Q: What surface does the binder cover on this target, a ladderlectin-like protein from Percomorphaceae fish? The binder is a 70-residue minibinder.

Target sequence: MFAGCTTGWTQFNGKCYIYEPRSMTYAEAEKNCQNKGANLASVHSDEEYKHLQNVVYQATNANGQAWIGGSDCQQKGVWFWSDGTTFDYAKWCRGQPDNFGGNQGCAYMNYGDYDCLDWDDGICATLFPSVCIKRP

Starting binder: NSNLSEEELLKIYRNRYAQKAKRFLEINGKELAGNPEAIEKYKKSLEELAEEKARANLKEQLEERKAAAQ

Predicted complex (target, then binder):
């Protein structure tokens, strides 16, 4: 069934992932992924998250911050993935999400606080690179 | 890293919220362009919130340490 990923995408567990180095708002990043037939990456296991971190590291030789597809903008505390899959896994850094300033609703990876390279909630207008995911 | 002192933890939380405050100022401060007094008031309010959050997180972590030691 799955024939592999096209050039530039990496494969993990039947899905294709690509790093977008251009810094964009969350909404711009999601639209950019959709223009490629994809969405901002959802994450459903520790192993998938390790793959996402490797995607960023291989592209930049660094553990850079990047948008992933989580948001709670519709209702604070109720998280959705932009690809429509169930939000059944989370790897927030300690104390996150905290909705600092009352206007943080978008998830990014590789937070970097106290060597934590897991997730933080951020202002959706922040400019970050991103990781896209698509199914075959 | 679980054995960091209270002072070390507070420094970490202060840095976290200083970074968040900076991003808020960069993004939301644009609405105040041309009004330096309003920008300075907003910056001060963010700094106060950042300190409040840093100390709240420290307090919660110390309470968790106490509970785990019971």
């Amino acid at each position: 069934m799955f024939a592999g990923c096209t050039t530039g995408w990496t494969q993990f567990n039947g899905k294709c992932y690509i790093y977008e180095p251009r810094s964009m708002t969350y909404a711009e990043a999601e639209k950019n992924c959709q223009n490629k037939g994809a969405n901002l990456a959802s994450v459903h296991s520790d192993e998938e998250y390790k793959h996402l971190q490797n995607v960023v590291y291989q592209a930049t030789n660094a553990n850079g911050q990047a948008w992933i597809g989580g948001s709670d903008c519709q209702q604070k505390g109720v998280w959705f993935w932009s690809d429509g899959t169930t939000f059944d896994y989370a790897k927030w850094c300690r104390g996150q999400p905290d909705n600092f300033g009352g206007n943080q609703g978008c998830a990014y990876m590789n937070y970097g606080d106290y060597d934590c390279l897991d997730w933080d909630d951020g202002i959706c207008a922040t400019l970050f690179p991103s990781v896209c995911i698509k199914r075959p | 890293n679980s054995n960091l002192s209270e002072e070390e933890l507070l420094k970490i939380y202060r840095n976290r919220y200083a970074q968040k405050a900076k991003r808020f100022l960069e993004i939301n401060g644009k609405e105040l362009a041309g009004n330096p007094e309003a920008i300075e008031k907003y910056k001060k309010s963010l700094e106060e919130l950042a300190e409040e959050k840093a100390r709240a997180n420290l307090k919660e972590q110390l309470e968790e340490r106490k509970a785990a030691a019971q």

A: Its two helices lie across several loops and a little strand. There the target presents an exposed Phe100 near Ile123, an acidic cluster of Asp98, Asp120 and Asp121, and a flank carrying Arg94 and Tyr111. All structures and binding changes here are a model's predictions, not observations.

Q: Round 1 edits the binder with Y13Q and K53L. Tyr13, in helix 1, grazes target Arg94, and Lys53, in helix 2, rests on target Phe100. What happens?

A: Predicted affinity falls, so the starting design remains the running best. The variant cannot be placed reliably, leaving it unclear which edit is responsible.

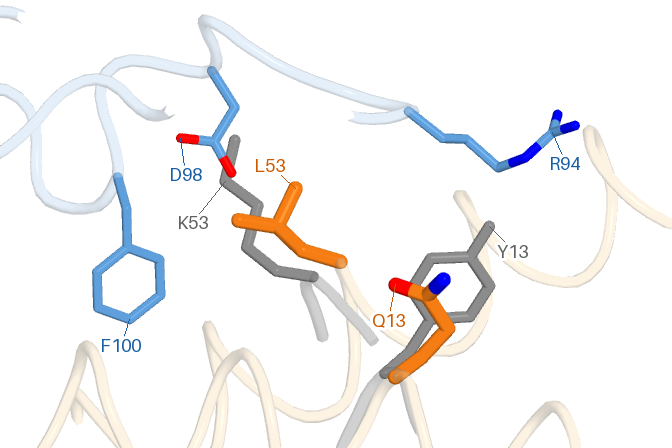
K53L and Y13Q near target Arg94, Asp98 and Phe100, with old side chains gray, new ones orange and target residues blue. Each close-up shows one of several predicted models, with close polar atoms joined by dashes; some don't hold up in repeat predictions, and the text doesn't count them.

Q: Round 2 pairs Y13L with L46Q, where Leu46 of helix 2 brushes target Phe100. What is the result?

A: The pair is predicted to be harmful and is dropped. Its placement is uncertain, and such light original contacts hardly explain the loss.

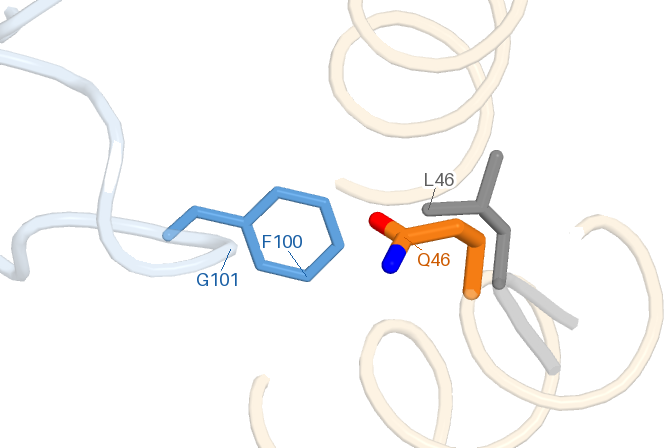
L46Q beside target Phe100 and Gly101.

Q: Round 3 is N28E alone. Asn28, in helix 1, only just reaches target Asn103. How does it fare?

A: Predicted affinity rises, making this the running best. Glu28 hydrogen-bonds to target Asn103, probably because its longer side chain brings an acceptor within reach of the amide.

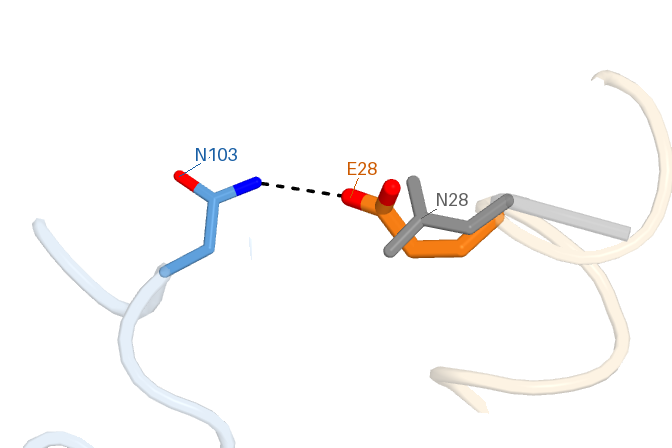
N28E beside target Asn103.

Q: Round 4 combines R16L, A21F, F24E and L46I. In helix 1, Arg16 forms a salt bridge with target Asp113 and touches Tyr111 and the Arg94 backbone. Binder Phe24 covers the target's Phe100, Gly101, Asn103, Gln104 and Ile123, while binder Ala21 and Leu46 also meet Phe100. What follows?

A: Predicted affinity falls steeply, and the set is discarded. No dependable structure emerges. Losing the salt bridge, crowding target Phe100 and placing a charge against nonpolar surface could each contribute.

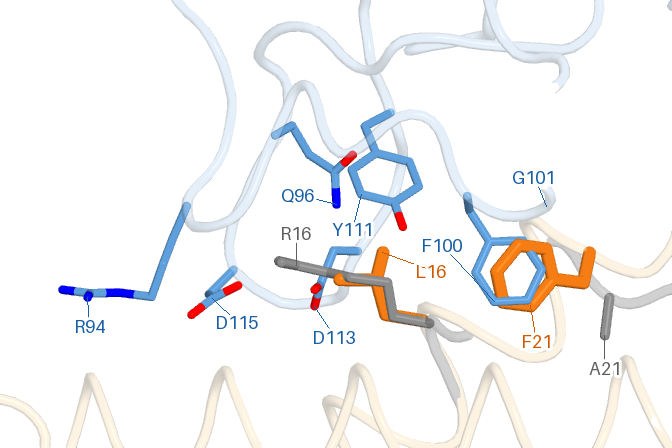
R16L and A21F laid onto the earlier design's pose, near target Phe100, Tyr111 and Asp113.

Q: Round 5 brings R16P, K20A, E28I and K53E. Lys20, in helix 1, forms salt bridges with the target's acidic cluster and hydrogen bonds with its Gln96 and Gln104. The others hold target Asp113, Asn103 and Phe100, respectively. What is predicted?

A: The set is predicted to be very harmful and is left behind. The binder's position is unresolved, but alanine cannot pair with acids, and proline tends to disrupt a helix.

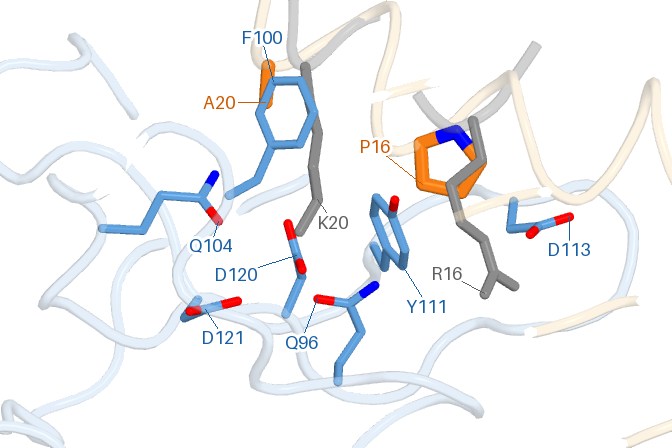
K20A and R16P laid onto the earlier design's pose, near target Asp113, Asp120 and Asp121.

Q: Round 6 tries Y13E, K20Y, L49F and E64Y. Besides Tyr13 by target Arg94 and Lys20 in the acidic cluster, it changes helix 2, where Leu49 leans on target Phe100 and Glu64 pairs with target Arg94. And the outcome?

A: Predicted affinity falls sharply, so the running best stands. No trustworthy complex is found, perhaps because neutral tyrosines replace both salt-bridging residues.

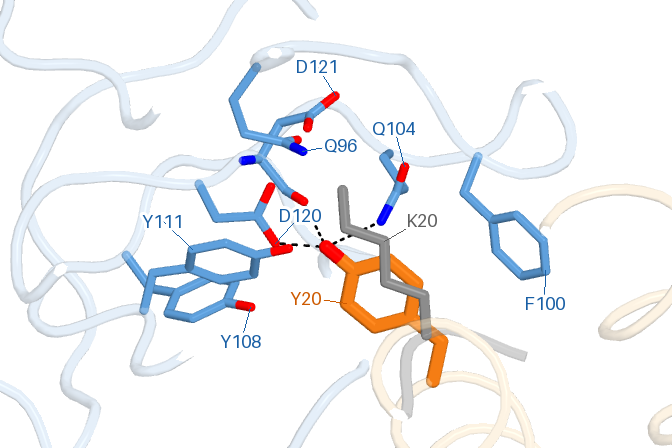
K20Y near target Gln96, Asp120 and Asp121.

Q: Round 7 makes K20R, R23S, F24M and I27V, all in helix 1. Lys20 meets the target's acids, Arg23 its Gln65 and Phe128, Phe24 its Phe100, and Ile27 its Ile123, Ala125 and Thr126. How does that go?

A: It is predicted to be highly harmful and is not kept. The arrangement is uncertain. Arginine preserves the charge at binder position 20 but may fit poorly, and the shorter residues at 23 and 27 may lose contact.

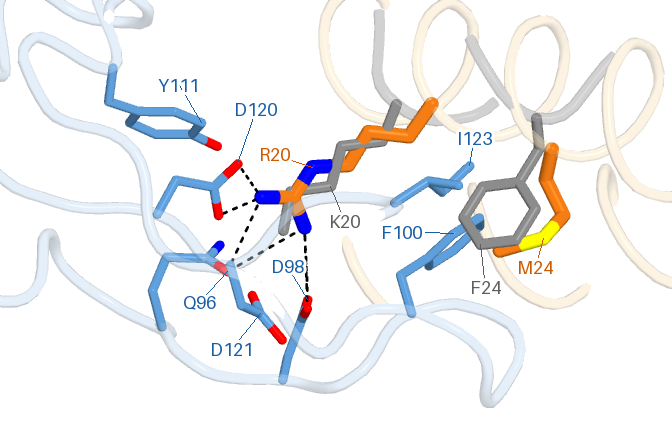
K20R and F24M near target Asp98, Phe100, Asp120 and Ile123.

Q: Round 8 is just E64D, shortening the acid paired with target Arg94. Does it matter?

A: It is predicted to be harmless, with about the same affinity, and is not adopted. Binder Asp64 retains the salt bridge, suggesting that flexible target Arg94 accommodates either length.

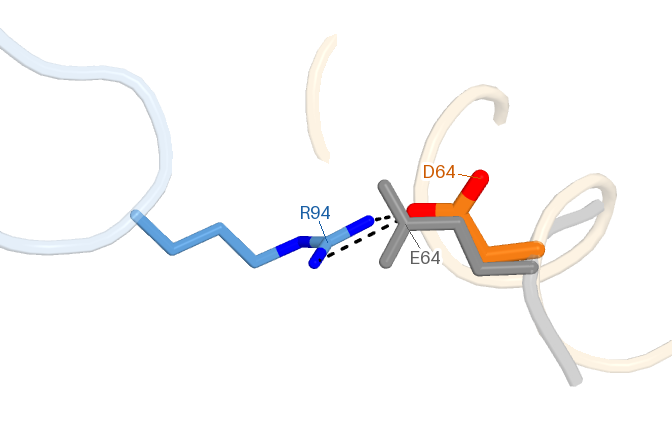
E64D beside target Arg94.

Q: Round 9 joins F24L and L49E. Both old residues touch target Phe100, with binder Phe24 also spreading over Gly101, Asn103, Gln104 and Ile123. What happens?

A: Predicted affinity rises greatly, giving a new running best. Binder Leu24 keeps to the target's nonpolar Phe100 and Ile123. Binder Glu49 still lies along Phe100 and adds a hydrogen bond to the target's Gly101 backbone. Binder Leu46 settles against Phe100, and binder Lys53 shifts to target Asp98. The loop may seat better, though neither edit can take the credit alone.

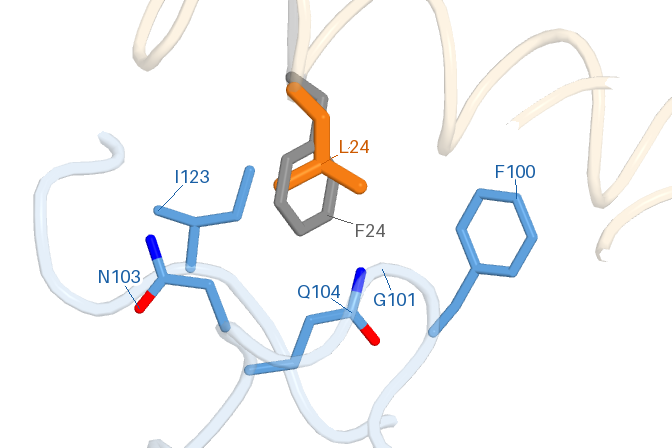
F24L near target Phe100, Gly101 and Ile123.

Q: Round 10 tests R16K and R23F. Arg16 holds the target's Asp113, Tyr111 and Arg94 backbone, while Arg23 now lies across its Ile123, Thr126 and Phe128. What comes of it?

A: Predicted affinity falls a long way, and both edits are dropped. Binder Lys16 retains only target Tyr111, and binder Phe23 only target Ile123. Charge alone seems insufficient at position 16, where arginine's broad tip can engage several groups, though the edit at 23 may share the blame.

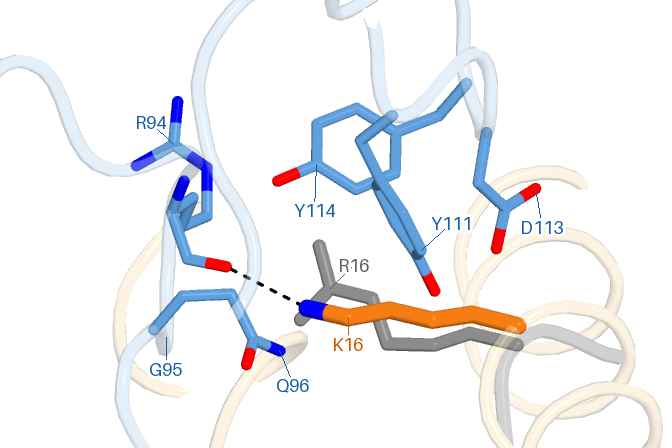
R16K near target Arg94, Tyr111 and Asp113.

Q: Round 11 applies E49L and Q61H in helix 2. Glu49 touches the target's Phe100 and Gly101 backbone, and Gln61 rests against its Arg94. How do they do?

A: The pair is predicted to be harmful and is set aside. Binder Leu49 and His61 still touch target Phe100 and Arg94, respectively, but the bond to Gly101 disappears. That suggests the glutamate is useful, although contacts also shift elsewhere.

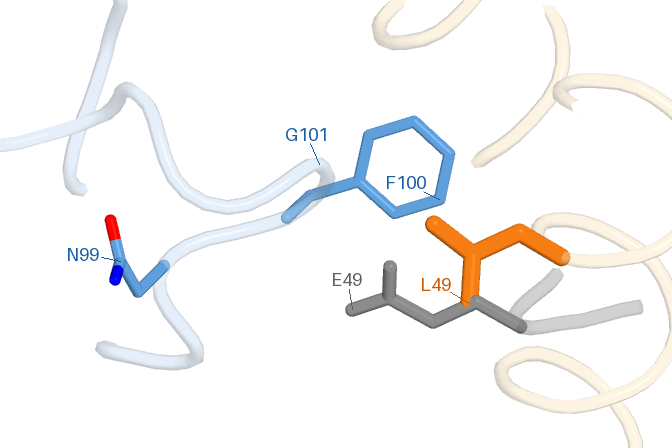
E49L near target Asn99, Phe100 and Gly101.

Q: Round 12 has R16Q, R23S, K53A and N57S. The arginines keep their contacts around target Asp113 and Phe128. Lys53 hydrogen-bonds to the target's Asp98 backbone, and Asn57, in helix 2, skims its Arg94 and Gly95. What is the verdict?

A: Predicted affinity falls heavily, leaving the running best unchanged. The complex cannot be modelled with confidence. Stripping long, positive side chains from beside an acidic surface is a plausible cause.

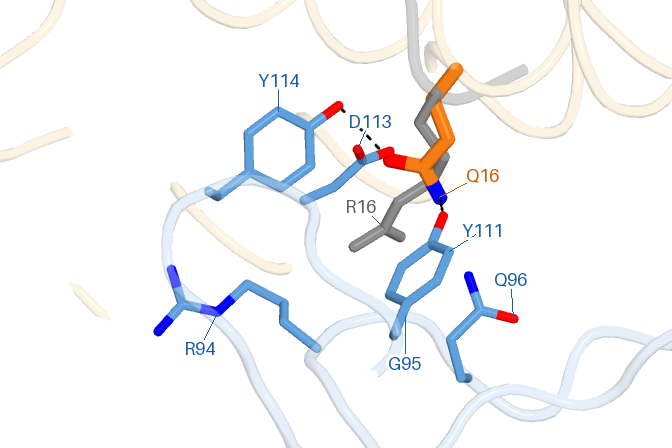
R16Q near target Arg94, Tyr111 and Asp113.

Q: Round 13 introduces L9F, R16E, R23Q and L24F. Leu9, in helix 1, touches target Tyr114. Arg16 pairs with target Asp113, and Arg23 and Leu24 both reach target Ile123. What results?

A: These are predicted to be severely harmful together, and none is retained. There is no reliable structure, but a glutamate at binder position 16 would likely repel the target's nearby acids.

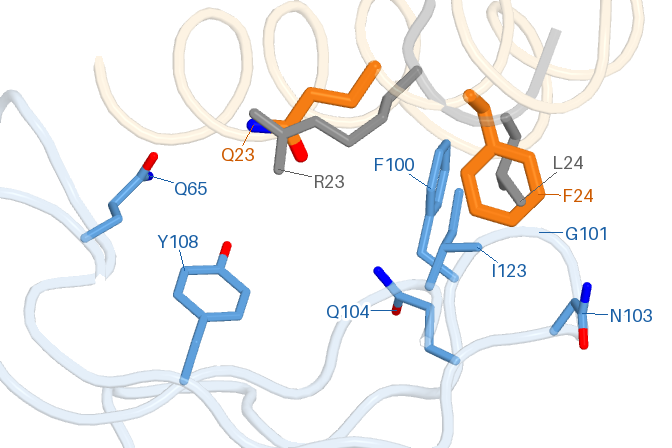
L24F and R23Q near target Gln65, Phe100 and Ile123.

Q: Round 14 uses R16Y, Y17W, K20R and L24E. Tyr17, in helix 1, hydrogen-bonds to target Asp98 and lies against Phe100. The others meet the target's Asp113, acidic cluster and Phe100–Ile123 patch, respectively. Where does that lead?

A: Predicted affinity falls markedly, and the variant is rejected. Its placement is doubtful. Bulkier residues may disturb the polar network, while glutamate seems ill suited to the nonpolar patch.

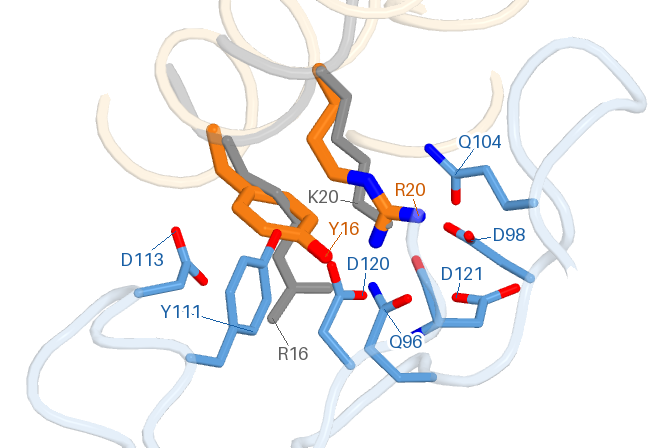
K20R and R16Y laid onto the earlier design's pose, near target Asp98, Asp113 and Asp120.

Q: Round 15 gathers I12L, L24V, E60D and E64D. Ile12, in helix 1, touches target Tyr114, and Leu24 touches target Phe100 and Ile123. In helix 2, Glu60 grazes target Arg94 and Glu64 pairs with it. What is the effect?

A: The set is predicted to be helpful and becomes the running best. Binder Val24 keeps both nonpolar contacts, and binder Asp60 joins Asp64 in salt-bridging target Arg94. Binder Leu12, Arg16 and Asn1 now engage target Asp115, while contacts with Tyr114 fade. The added charge pairing may help, but no edit is isolated as the cause.

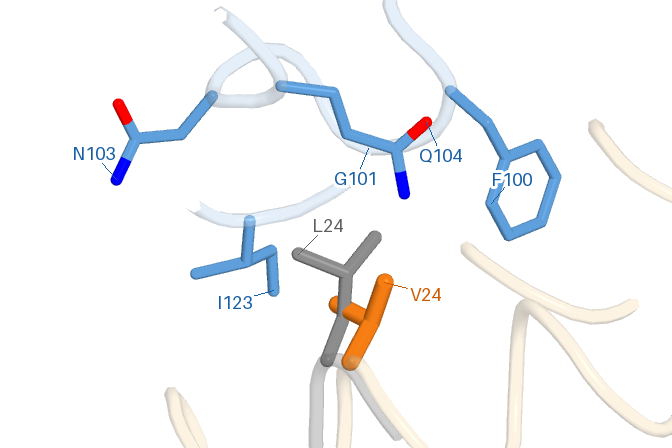
L24V near target Phe100 and Ile123.

Q: Round 16 makes R16E, Y17V, V24L and D60Y. Arg16 pairs with target Asp115 and Asp60 with target Arg94. Tyr17 hydrogen-bonds to target Gln96 and Asp98, and Val24 touches target Phe100 and Ile123. How does it turn out?

A: Predicted affinity falls drastically, so the edits are abandoned. No convincing placement appears. Leucine has already served well at binder position 24, so the reversed charge and lost polar partners are likelier causes.

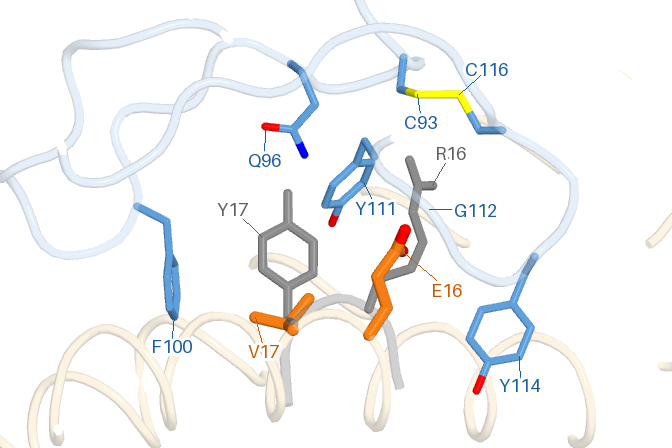
R16E and Y17V near target Gln96, Phe100 and Tyr111.

Q: Which design is best overall?

A: The one from round 15, carrying I12L, F24V, N28E, L49E, E60D and E64D. Its predicted affinity is far above the start's, and its interface is modelled confidently.

Final binder: NSNLSEEELLKLYRNRYAQKAKRVLEIEGKELAGNPEAIEKYKKSLEEEAEEKARANLKDQLEDRKAAAQ

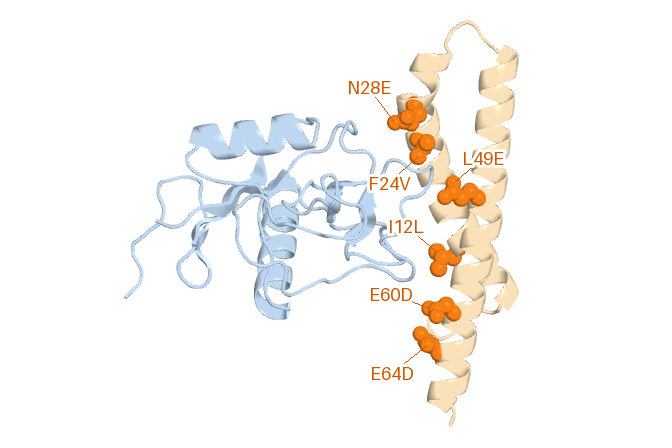
The final complex, with the target pale blue, the binder pale orange and side chains differing from the start as orange spheres.

Q: What does this target want from a binder?

A: The predictions favor a helix presenting Lys20 to target Asp98, Asp120 and Asp121, Arg16 to target Tyr111 and a neighboring aspartate, Tyr17 to target Gln96 and Asp98, and Arg23 to target Gln65, Tyr108 and Phe128. Every variant replacing one of these is predicted to be very harmful, though always with other edits present.

Around target Phe100 and Ile123, they favor nonpolar side chains: binder Ala21, Ile27, Leu46 and a valine or leucine at 24. At the edges they favor acids, with binder Glu28 reaching target Asn103, Glu49 reaching the Gly101 backbone, and Asp60 and Asp64 meeting Arg94. Only N28E shows a predicted gain by itself.

They argue against removing or reversing the positive charges on helix 1, putting an acid at binder position 24, or assuming that lysine and arginine are interchangeable.